The target is a transcriptional repressor from Actinomycetota, and the sequence shown may be one domain of it. Every structure and every outcome described here comes from computation, not from measurement, so whether any of these designs binds in reality is unknown.

Target sequence: MTVKCNEGDIALRAADPDEAVRTLRAAGIRSTAQRRAVLAGMTDCSHALTAQELHARLRSNGHAVGLNTVYRTLAALAEAGAIHTFPRQGELVFHRCSDVHRHQHLICTRCGRVQDVTAEGIDGWVDSLARSAGYTVQSHRTDVHGICPSC

The site brings together helices, loops and strands. One part is rich in positive charge, with Arg30 in a loop and Arg35 and Arg72 in helices. Thr32 and Asn68 add polar surface. Another part is greasier: Tyr71 and Ala75 lie on a helix, and Pro87, Leu92 and Phe94 on strands. A binder therefore meets two kinds of surface, one that suits acidic groups and one that suits nonpolar ones.

The starting point is a small three-helix protein.

Starting binder sequence: MTKEELKELLEKLYKEKDKLLTEMDEDLYDIDDQQDFLEDKSEYKGFFPSEEQIEAEKKNLEKREEKNDEKGKKLMSVMLKIHEVHEELRKMQ

Computed backbone of the complex, before any changes:
């Protein structure tokens, strides 16, 4: 029951196929079937993945995505804040959040497990802070890096 | 390394990242167009390429992606190093 941390990502993919197109365009890259597959392949993982792990998963599911397309797509999505990236044991890993604009994560730096959490009031506090400085919030992210109980 | 040396390294790494992204985009836009062609045959105004022609294009696409493989690995390495330098700078505060 604890293998999935991003149930919302799966539901978004199933309920709104145009959301992937919007996410890729917001990241400054053209939507292609290959790039949508990269984004969708991140929806069912309770762990952050390396680019090679994602590529292998996509190929095992029948997608003929090239590894360089995976690299470039992940780089664009990470730069735009649509996915998270962080080091794990000398390699970059990537994780897609259920709500890339406003939510909090507990990230294990040892195993890559990502747990979505709700911290009451954080969204309201961020909105208040941004408005007092004259900003309109488009997105925010709160990442807590640590070591999970199994590590 | 000193804090100033780390900041200089970080600037170099970002420049290298931008260079890799630009070089990869030069090929990957064409690769995307080739993939779109393989998926959408309407460009031929009702004429569809043969199965042999499609297979040849898929093979060509695979070779073009292999050409960029070293750049993609370098991009991941540069991005990782950027994270490491940021962490070192954070520890110095």
């Amino acid at each position: 029951m604890t293998v999935k941390c991003n149930e919302g990502d799966i539901a978004l993919r199933a309920a709104d196929p145009d959301e992937a197109v919007r996410t890729l365009r917001a990241a400054g890259i053209r939507s292609t079937a290959q790039r949508r597959a990269v984004l969708a392949g991140m929806t069912d993982c309770s762990h952050a993945l390396t680019a090679q792990e994602l590529h292998a998963r996509l190929r095992s599911n029948g997608h003929a995505v090239g590894l360089n397309t995976v690299y470039r797509t992940l780089a664009a999505l990470a730069e735009a804040g649509a996915i998270h990236t962080f080091p794990r044991q000398g390699e970059l890993v990537f994780h897609r959040c259920s709500d890339v604009h406003r939510h909090q994560h507990l990230i294990c730096t040892r195993c890559g497990r990502v747990q979505d959490v709700t911290a009451e009031g954080i969204d309201g506090w961020v909105d208040s802070l941004a408005r007092s400085a004259g900003y309109t919030v488009q997105s925010h992210r709160t990442d807590v890096h640590g070591i999970c109980p199994s590590c | 390394m000193t804090k100033e040396e780390l900041k200089e390294l970080l600037e170099k790494l970002y420049k290298e990242k931008d260079k890799l992204l630009t070089e990869m985009d030069e090929d990957l836009y064409d690769i995307d167009d080739q993939q779109d062609f393989l998926e959408d045959k309407s460009e031929y105004k009702g004429f569809f390429p043969s199965e042999e022609q499609i297979e040849a294009e898929k093979k060509n696409l695979e070779k073009r992606e292999e050409k960029n493989d070293e750049k993609g690995k370098k991009l991941m390495s540069v991005m990782l190093k950027i994270h490491e330098v940021h962490e070192e700078l954070r520890k110095m505060q």

In its modelled complex, the binder's first helix covers the charged part. Its Asp25 pairs with target Arg72, Asp32 with Arg35, and Asp33 with Arg30, while Leu21, Met24 and Leu28 pack against Arg72. Lys17, near the start of that helix, pairs with target Glu79. The binder's third helix covers the greasier part: Met76 sits on Tyr71 and Phe94, Met79 on Ala75 and Leu92, Leu80 on the strand residues around Pro87 and Leu92, and His83 on Thr85, Pro87 and Leu92. Between these two surfaces, Glu65 on the second helix meets target Gly66 and Asn68.

Each round below changes the parent, meaning the best design so far. A variant predicted to do better becomes the new parent; otherwise the parent stays.

## Round 1: positions 65 and 76

This round makes two swaps in the starting design: lysine in place of Glu65 on the second helix, and tyrosine in place of Met76 on the third. What the double variant does to predicted binding, relative to the parent, is reduce it by a large margin. The parent stays.

In the parent, Glu65 packs against target Gly66 and its backbone hydrogen-bonds to Asn68, while Met76 rests on Tyr71 and Phe94. With both swaps in place, the model settles on no placement it can trust, so there are no new contacts to read. Lysine reverses the charge at 65 and tyrosine brings a polar hydroxyl to a greasy spot, and either may contribute. The round cannot separate them.

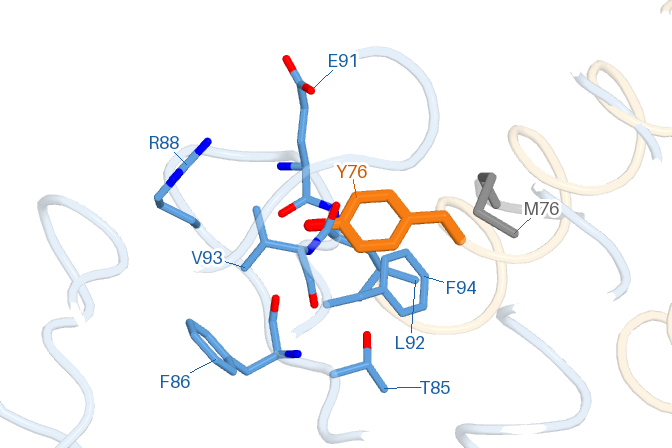
Tyrosine in place of Met76 (orange, old side chain gray), laid onto the earlier design's pose, near target residues Phe86, Leu92 and Phe94 (blue). Each close-up shows one of several predicted models, with close polar atoms joined by dashes; the description keeps to bonds found in a majority of the models.

## Round 2: positions 32 and 65

Again there are two swaps: glycine in place of Asp32 on the first helix, and leucine in place of Glu65 on the second. When both are introduced, the modelled complex with the target is much weaker. The parent remains the starting design.

Asp32 packs on target Thr32 and forms a salt bridge with Arg35; Glu65 makes the contacts with Gly66 and Asn68 described above. The variant gives no reliable pose, so what replaces these contacts is unknown. Glycine has no side chain with which to pair with an arginine, which probably hurts, but the change at 65 came along with it and the blame cannot be divided.

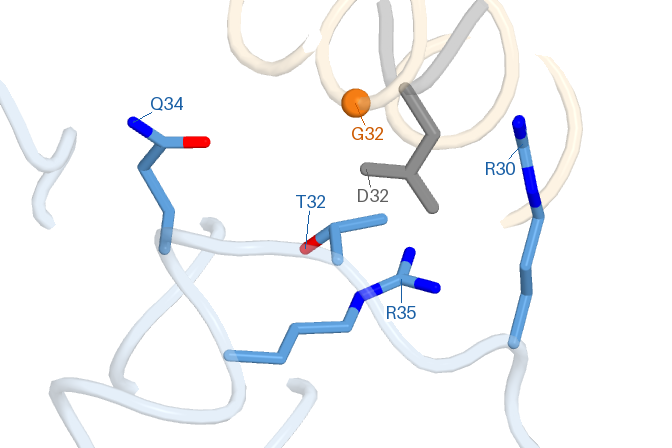
Glycine in place of Asp32, with target residues Arg30, Thr32, Gln34 and Arg35.

## Round 3: positions 69 and 72

Both swaps fall at the start of the binder's third helix: proline in place of Asp69 and leucine in place of Gly72. Basically, the pair pushes predicted binding steeply downward, and the parent is unchanged.

Neither original residue does much at the interface. Asp69 only grazes target Leu67 and Asn68, and Gly72 lies lightly against Asn68 and Tyr71. The variant's placement is too uncertain to interpret. One plausible reason is size: leucine is far bulkier than glycine, and Gly72 sits close to the target. Proline may also disturb the helix, and nothing here tells the two effects apart.

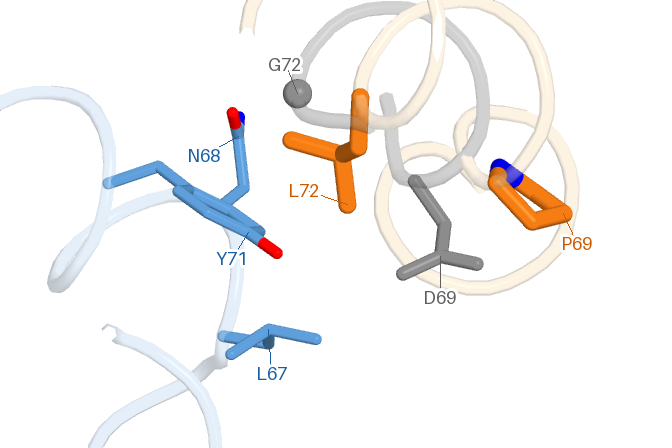
Leucine in place of Gly72 and proline in place of Asp69, with target residues Leu67, Asn68 and Tyr71.

## Round 4: position 36

The single swap is glutamate in place of Asp36, toward the end of the first helix. With it, this binder is predicted to grip the target better, and it becomes the parent.

The contacts change little. Asp36 brushes target Thr32, whereas Glu36 comes lightly against Ala33 and Gln34. The charge is the same and the side chain is longer, so extra reach beside a positively charged surface may help. Such faint contacts do not really account for the gain.

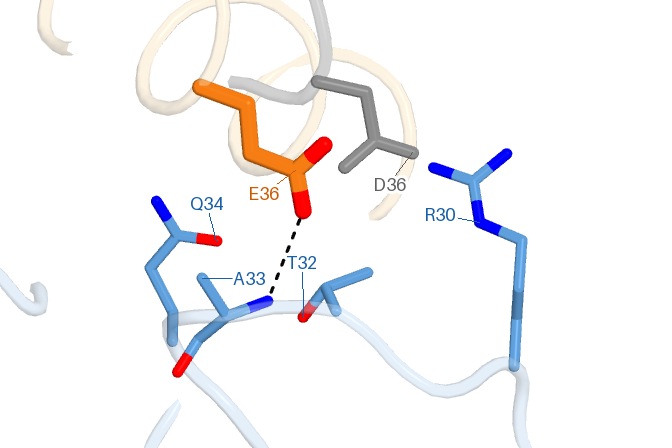
Glutamate in place of Asp36, with target residues Arg30, Thr32, Ala33 and Gln34.

## Round 5: position 69

Here threonine takes the place of Asp69, at the start of the third helix. The swap yields a binder that, compared with the parent, is predicted to grip the target about as firmly. The parent, with Glu36, stays.

Asp69 hydrogen-bonds to target Asn68 in this parent. Thr69 gives that up for light touches on Asn68 and Tyr71. Nearby, the backbone hydrogen bond from the binder's Glu65 to target Asn68 also disappears, as does the packing of the binder's own Asn68 on the target's Asn68. Since the prediction hardly moves, these polar contacts probably contribute little, or their loss is offset elsewhere.

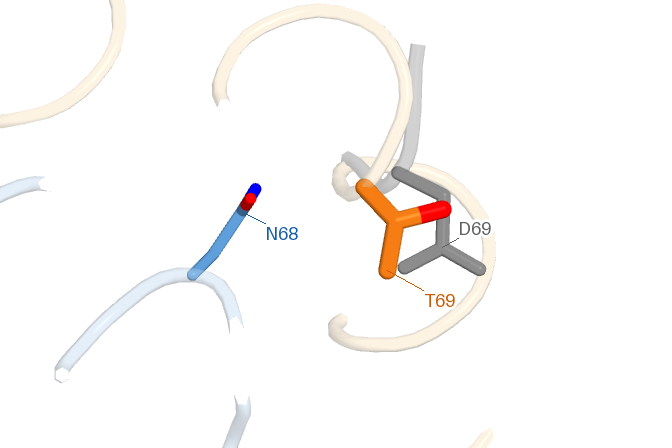
Threonine in place of Asp69, with target residue Asn68.

## Round 6: position 25

Glutamine goes in place of Asp25, in the middle of the first helix. What this variant does to predicted binding, relative to the parent, is reduce it. The parent stays.

Asp25 forms a salt bridge with target Arg72. Gln25 still reaches that arginine, with a hydrogen bond and some packing, and the model even adds a backbone hydrogen bond from Leu21 to Arg72 and packing of Met79 on Phe94. The likely reason for the drop is charge: glutamine is neutral, so it cannot balance the arginine as aspartate does.

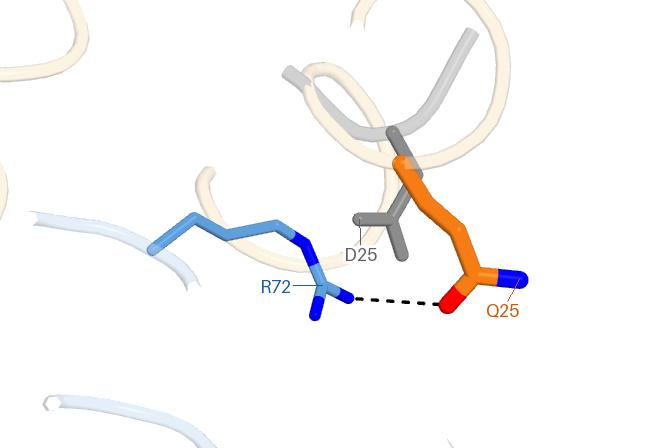
Glutamine in place of Asp25, with target residue Arg72.

## Round 7: position 28

Phenylalanine goes in place of Leu28, one helical turn beyond Met24 on the first helix. When it is introduced, the complex with the target is predicted to be far weaker, and the parent is kept.

Leu28 packs on target Asn68 and Arg72. Phe28 keeps Arg72 and adds Arg35 and Thr69, so it does not lack contacts of its own. The losses are around it: Tyr29 no longer hydrogen-bonds to the backbone of Arg30, and both Glu65 and Asp69 lose their hydrogen bonds to Asn68. Lys73 gains packing on Tyr71. The larger ring probably fits only by shifting its neighbours.

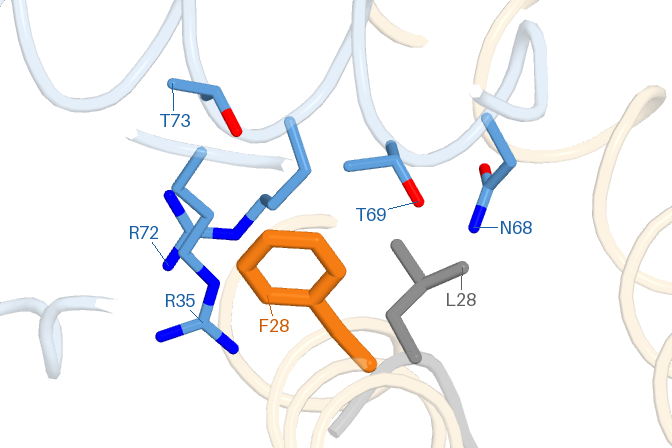
Phenylalanine in place of Leu28, with target residues Arg35, Asn68, Thr69 and Arg72.

## Round 8: position 72

Alanine goes in place of Gly72, near the start of the third helix. Basically, this swap pushes predicted binding downward. The parent is still the design with Glu36.

Gly72 lies lightly against target Asn68 and Tyr71; Ala72 packs on both, and Leu21 gains a backbone hydrogen bond to Arg72. The listed contacts improve while the prediction falls, so they do not explain the result. Crowding is a possible cause, since even a methyl group adds bulk where the glycine had none.

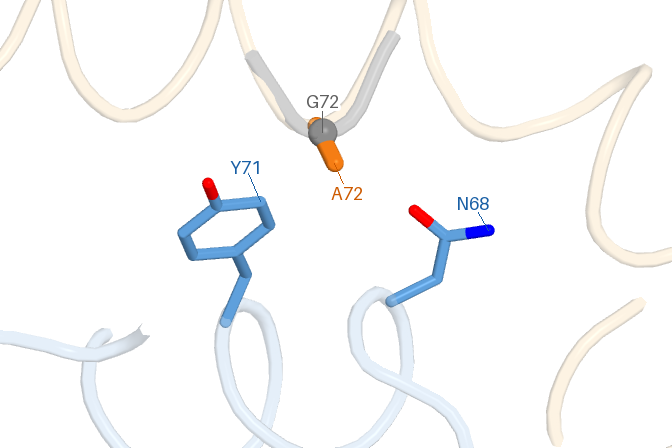
Alanine in place of Gly72, with target residues Asn68 and Tyr71.

## Round 9: positions 36 and 39

Two swaps come together near the end of the first helix: serine in place of Glu36 and alanine in place of Glu39. With them, this binder is predicted to grip the target about the same, and the parent does not change.

Glu36 touches target Ala33 and Gln34 only lightly, and Glu39 does the same with Gln34 and Ala64. Ser36 makes a hydrogen bond to Gln34, while Ala39 has no lasting contact with the target. Asp32 gains a backbone hydrogen bond to Gln34, and Asp69 loses its hydrogen bond to Asn68. The glutamates make only weak contacts in this parent, which may be why removing both costs so little.

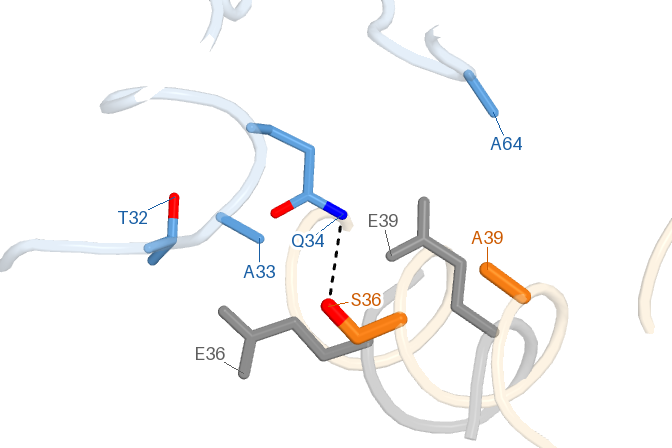
Serine in place of Glu36 and alanine in place of Glu39, with target residues Thr32, Ala33, Gln34 and Ala64.

## Round 10: positions 21 and 69

This round combines methionine in place of Leu21, on the first helix, with threonine in place of Asp69, on the third. The pair yields a binder that, compared with the parent, is predicted to grip the target more firmly. It becomes the parent, now carrying Met21, Glu36 and Thr69.

Leu21 packs on target Arg72 alone. Met21 packs on Arg72, Ala75 and Ala76, and its backbone hydrogen-bonds to Arg72. Met24 also gains packing on Asn68, and Lys73 on Tyr71, while position 69 trades its hydrogen bond to Asn68 for lighter touches. Threonine at 69 was neutral by itself in this same parent, so the gain probably comes from Met21 or from the two together. A long, flexible, nonpolar side chain suits the small alanines beside Arg72.

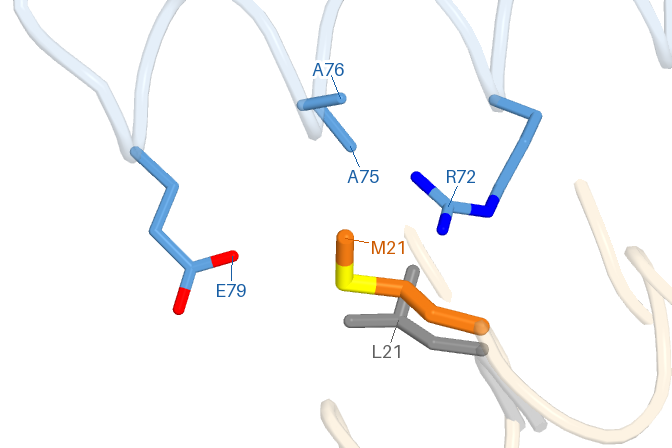
Methionine in place of Leu21, with target residues Arg72, Ala75, Ala76 and Glu79.

## Round 11: position 28

Phenylalanine in place of Leu28 returns, this time in the new parent. What it does to predicted binding, relative to that parent, is reduce it. The parent stays.

Leu28 packs on target Asn68 and Arg72, but Phe28 now only skims Asn68. Tyr29 loses a hydrogen bond to Arg35, and Leu80, over on the third helix, no longer packs on Leu92. The contacts differ from those of the earlier attempt, yet the direction is the same, which again suggests that the bulkier ring fits poorly here.

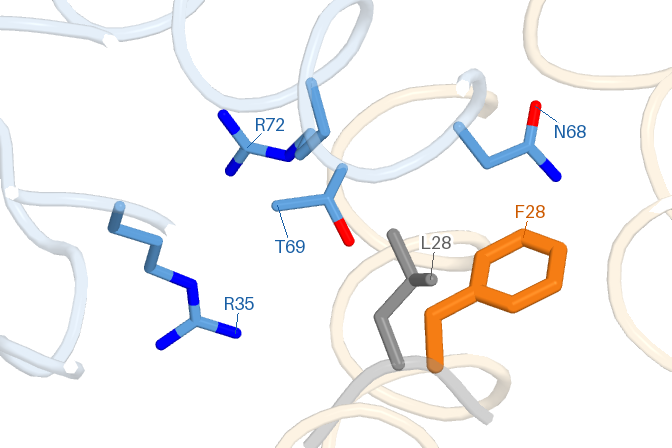
Phenylalanine in place of Leu28 in the newer parent, with target residues Arg35, Asn68, Thr69 and Arg72.

## Round 12: position 34

Leucine goes in place of the binder's Gln34, on the first helix. When it is introduced, the complex with the target is predicted to be tighter, and the variant becomes the parent.

Neither the glutamine nor the leucine keeps any steady contact with the target, so any effect must be indirect. Around it, Asp32 gains packing on Arg30, Gln35 packs on Thr32, and Glu36 forms a salt bridge with Arg30. In exchange, Tyr29 loses its contacts with Arg30 and its hydrogen bond to Arg35. The new acidic contact with Arg30 may help, but why a leucine at 34 brings it about is not clear from the contacts.

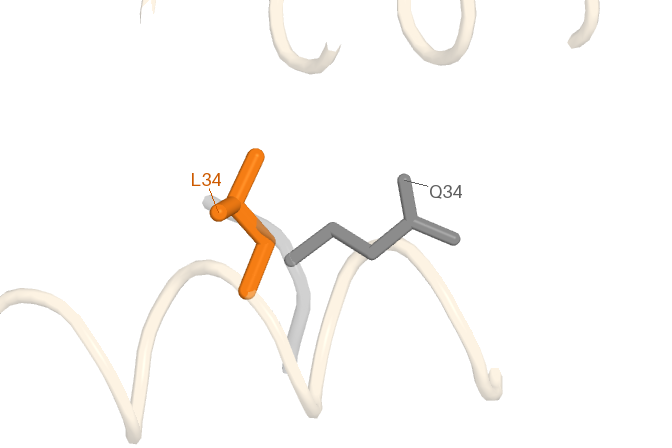
Leucine in place of the binder's Gln34, with no target residue close enough to be drawn.

## Round 13: positions 39 and 65

The two swaps are phenylalanine in place of Glu39, on the first helix, and lysine in place of Glu65, on the second. Basically, together they push predicted binding downward, and the parent stays.

In this parent, Glu39 hydrogen-bonds to the backbone of target Ala33 and forms a salt bridge with Arg36. Glu65 packs on Gly66 and Asn68 and hydrogen-bonds to Asn68 and Thr69. Phe39 finds no steady partner, and Lys65 merely grazes Asn68. Leu28 and Asp32 lose packing too, though Tyr29 regains contact with Arg30 and packs on Arg35. Losing two acidic side chains that are both engaged is a likely cause, but their shares cannot be separated.

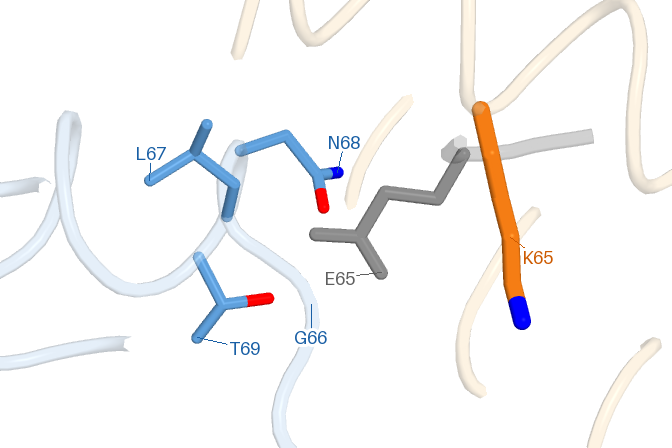
Lysine in place of Glu65, with target residues Gly66, Leu67, Asn68 and Thr69.

## Round 14: position 36

Threonine goes in place of Glu36, near the end of the first helix. With it, this binder is predicted to grip the target about the same, so the parent is retained.

Glu36 has a salt bridge with target Arg30. Thr36 replaces it with a hydrogen bond to the same arginine, and Asp32 adds a backbone hydrogen bond there. The arginine keeps polar partners, including the nearby acidic residues, which may be why losing one charge matters little.

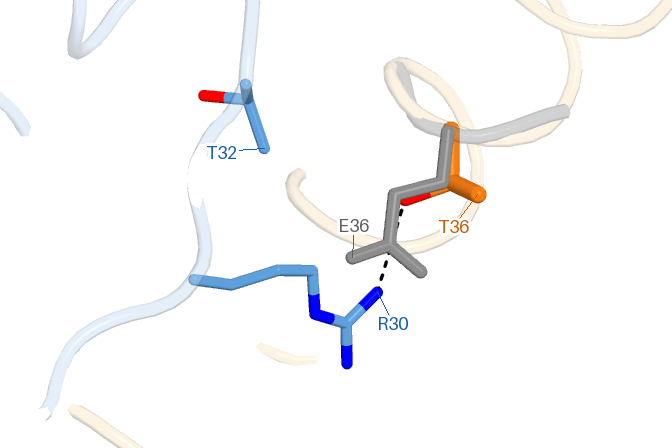
Threonine in place of Glu36, with target residues Arg30 and Thr32.

## Round 15: position 62

Aspartate goes in place of Glu62, on the second helix. The swap yields a binder that, compared with the parent, is predicted to grip the target just as firmly. The parent stands.

Glu62 only brushes target Ala64, and the shorter Asp62 has no lasting contact at all. With so little there to lose, a flat result is unsurprising.

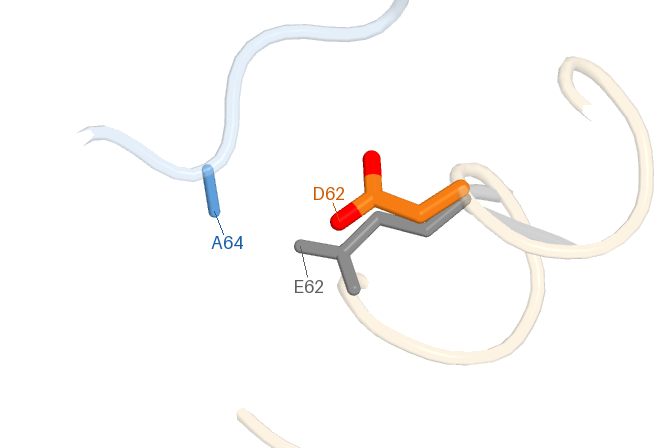
Aspartate in place of Glu62, with target residue Ala64.

## The best design and what the site wants

The best design is the parent from the round that introduced Leu34. It differs from the starting protein by Met21, Leu34, Glu36 and Thr69, and its predicted binding is far stronger than the starting design's.

Final binder sequence: MTKEELKELLEKLYKEKDKLMTEMDEDLYDIDDLQEFLEDKSEYKGFFPSEEQIEAEKKNLEKREEKNTEKGKKLMSVMLKIHEVHEELRKMQ

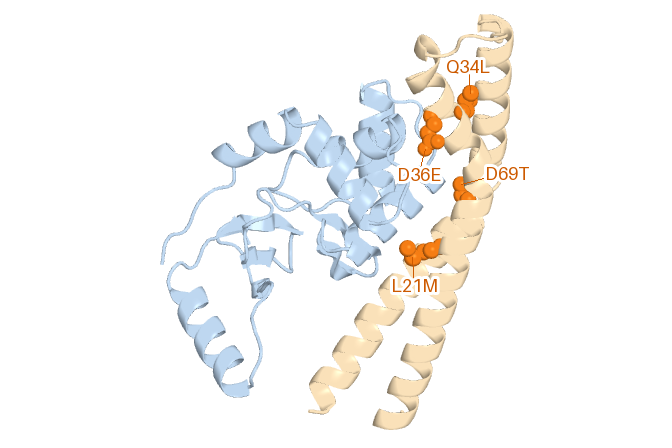
The whole final complex, target pale blue and binder pale orange, with the side chains that differ from the start shown as orange spheres.

The predictions favor a first helix that surrounds target Arg72 with nonpolar side chains and one negative charge. Position 21 appears to want a long, flexible methionine, position 24 is a methionine that was never varied, and position 28 favors leucine, since phenylalanine did worse in two different parents. Position 25 should stay acidic: neutral glutamine kept contact with Arg72 and still lost ground.

Farther along that helix, Asp32, Asp33, Glu36 and Glu39 face target Arg30, Arg35 and Arg36, where acidic groups make chemical sense. The evidence is uneven, though. Glutamate improved on aspartate at 36, yet threonine did about as well later. Asp32 and Glu39 were changed only alongside other residues, and Asp33 was never tested. Leucine at 34 is favored for reasons the contacts do not show.

On the second helix, glutamate at 65 looks worth keeping. Lysine and leucine were both tried there and every such variant did worse, but always with a second swap. Position 62 tolerates aspartate.

On the third helix, Met76, Met79, Leu80 and His83 cover Tyr71, Ala75, Pro87, Leu92 and Phe94, a surface that suits mostly nonpolar side chains. Only Met76 was varied, and only together with Glu65, so its preference remains open. Position 72 favors glycine, and added bulk there is best avoided. Position 69 accepts threonine; proline was tried only beside leucine at 72 and remains a risk. Finally, target Glu79 is a poor neighbour for negative charge, and the binder's Asp18 still sits close to it in the final model, a spot that was never varied.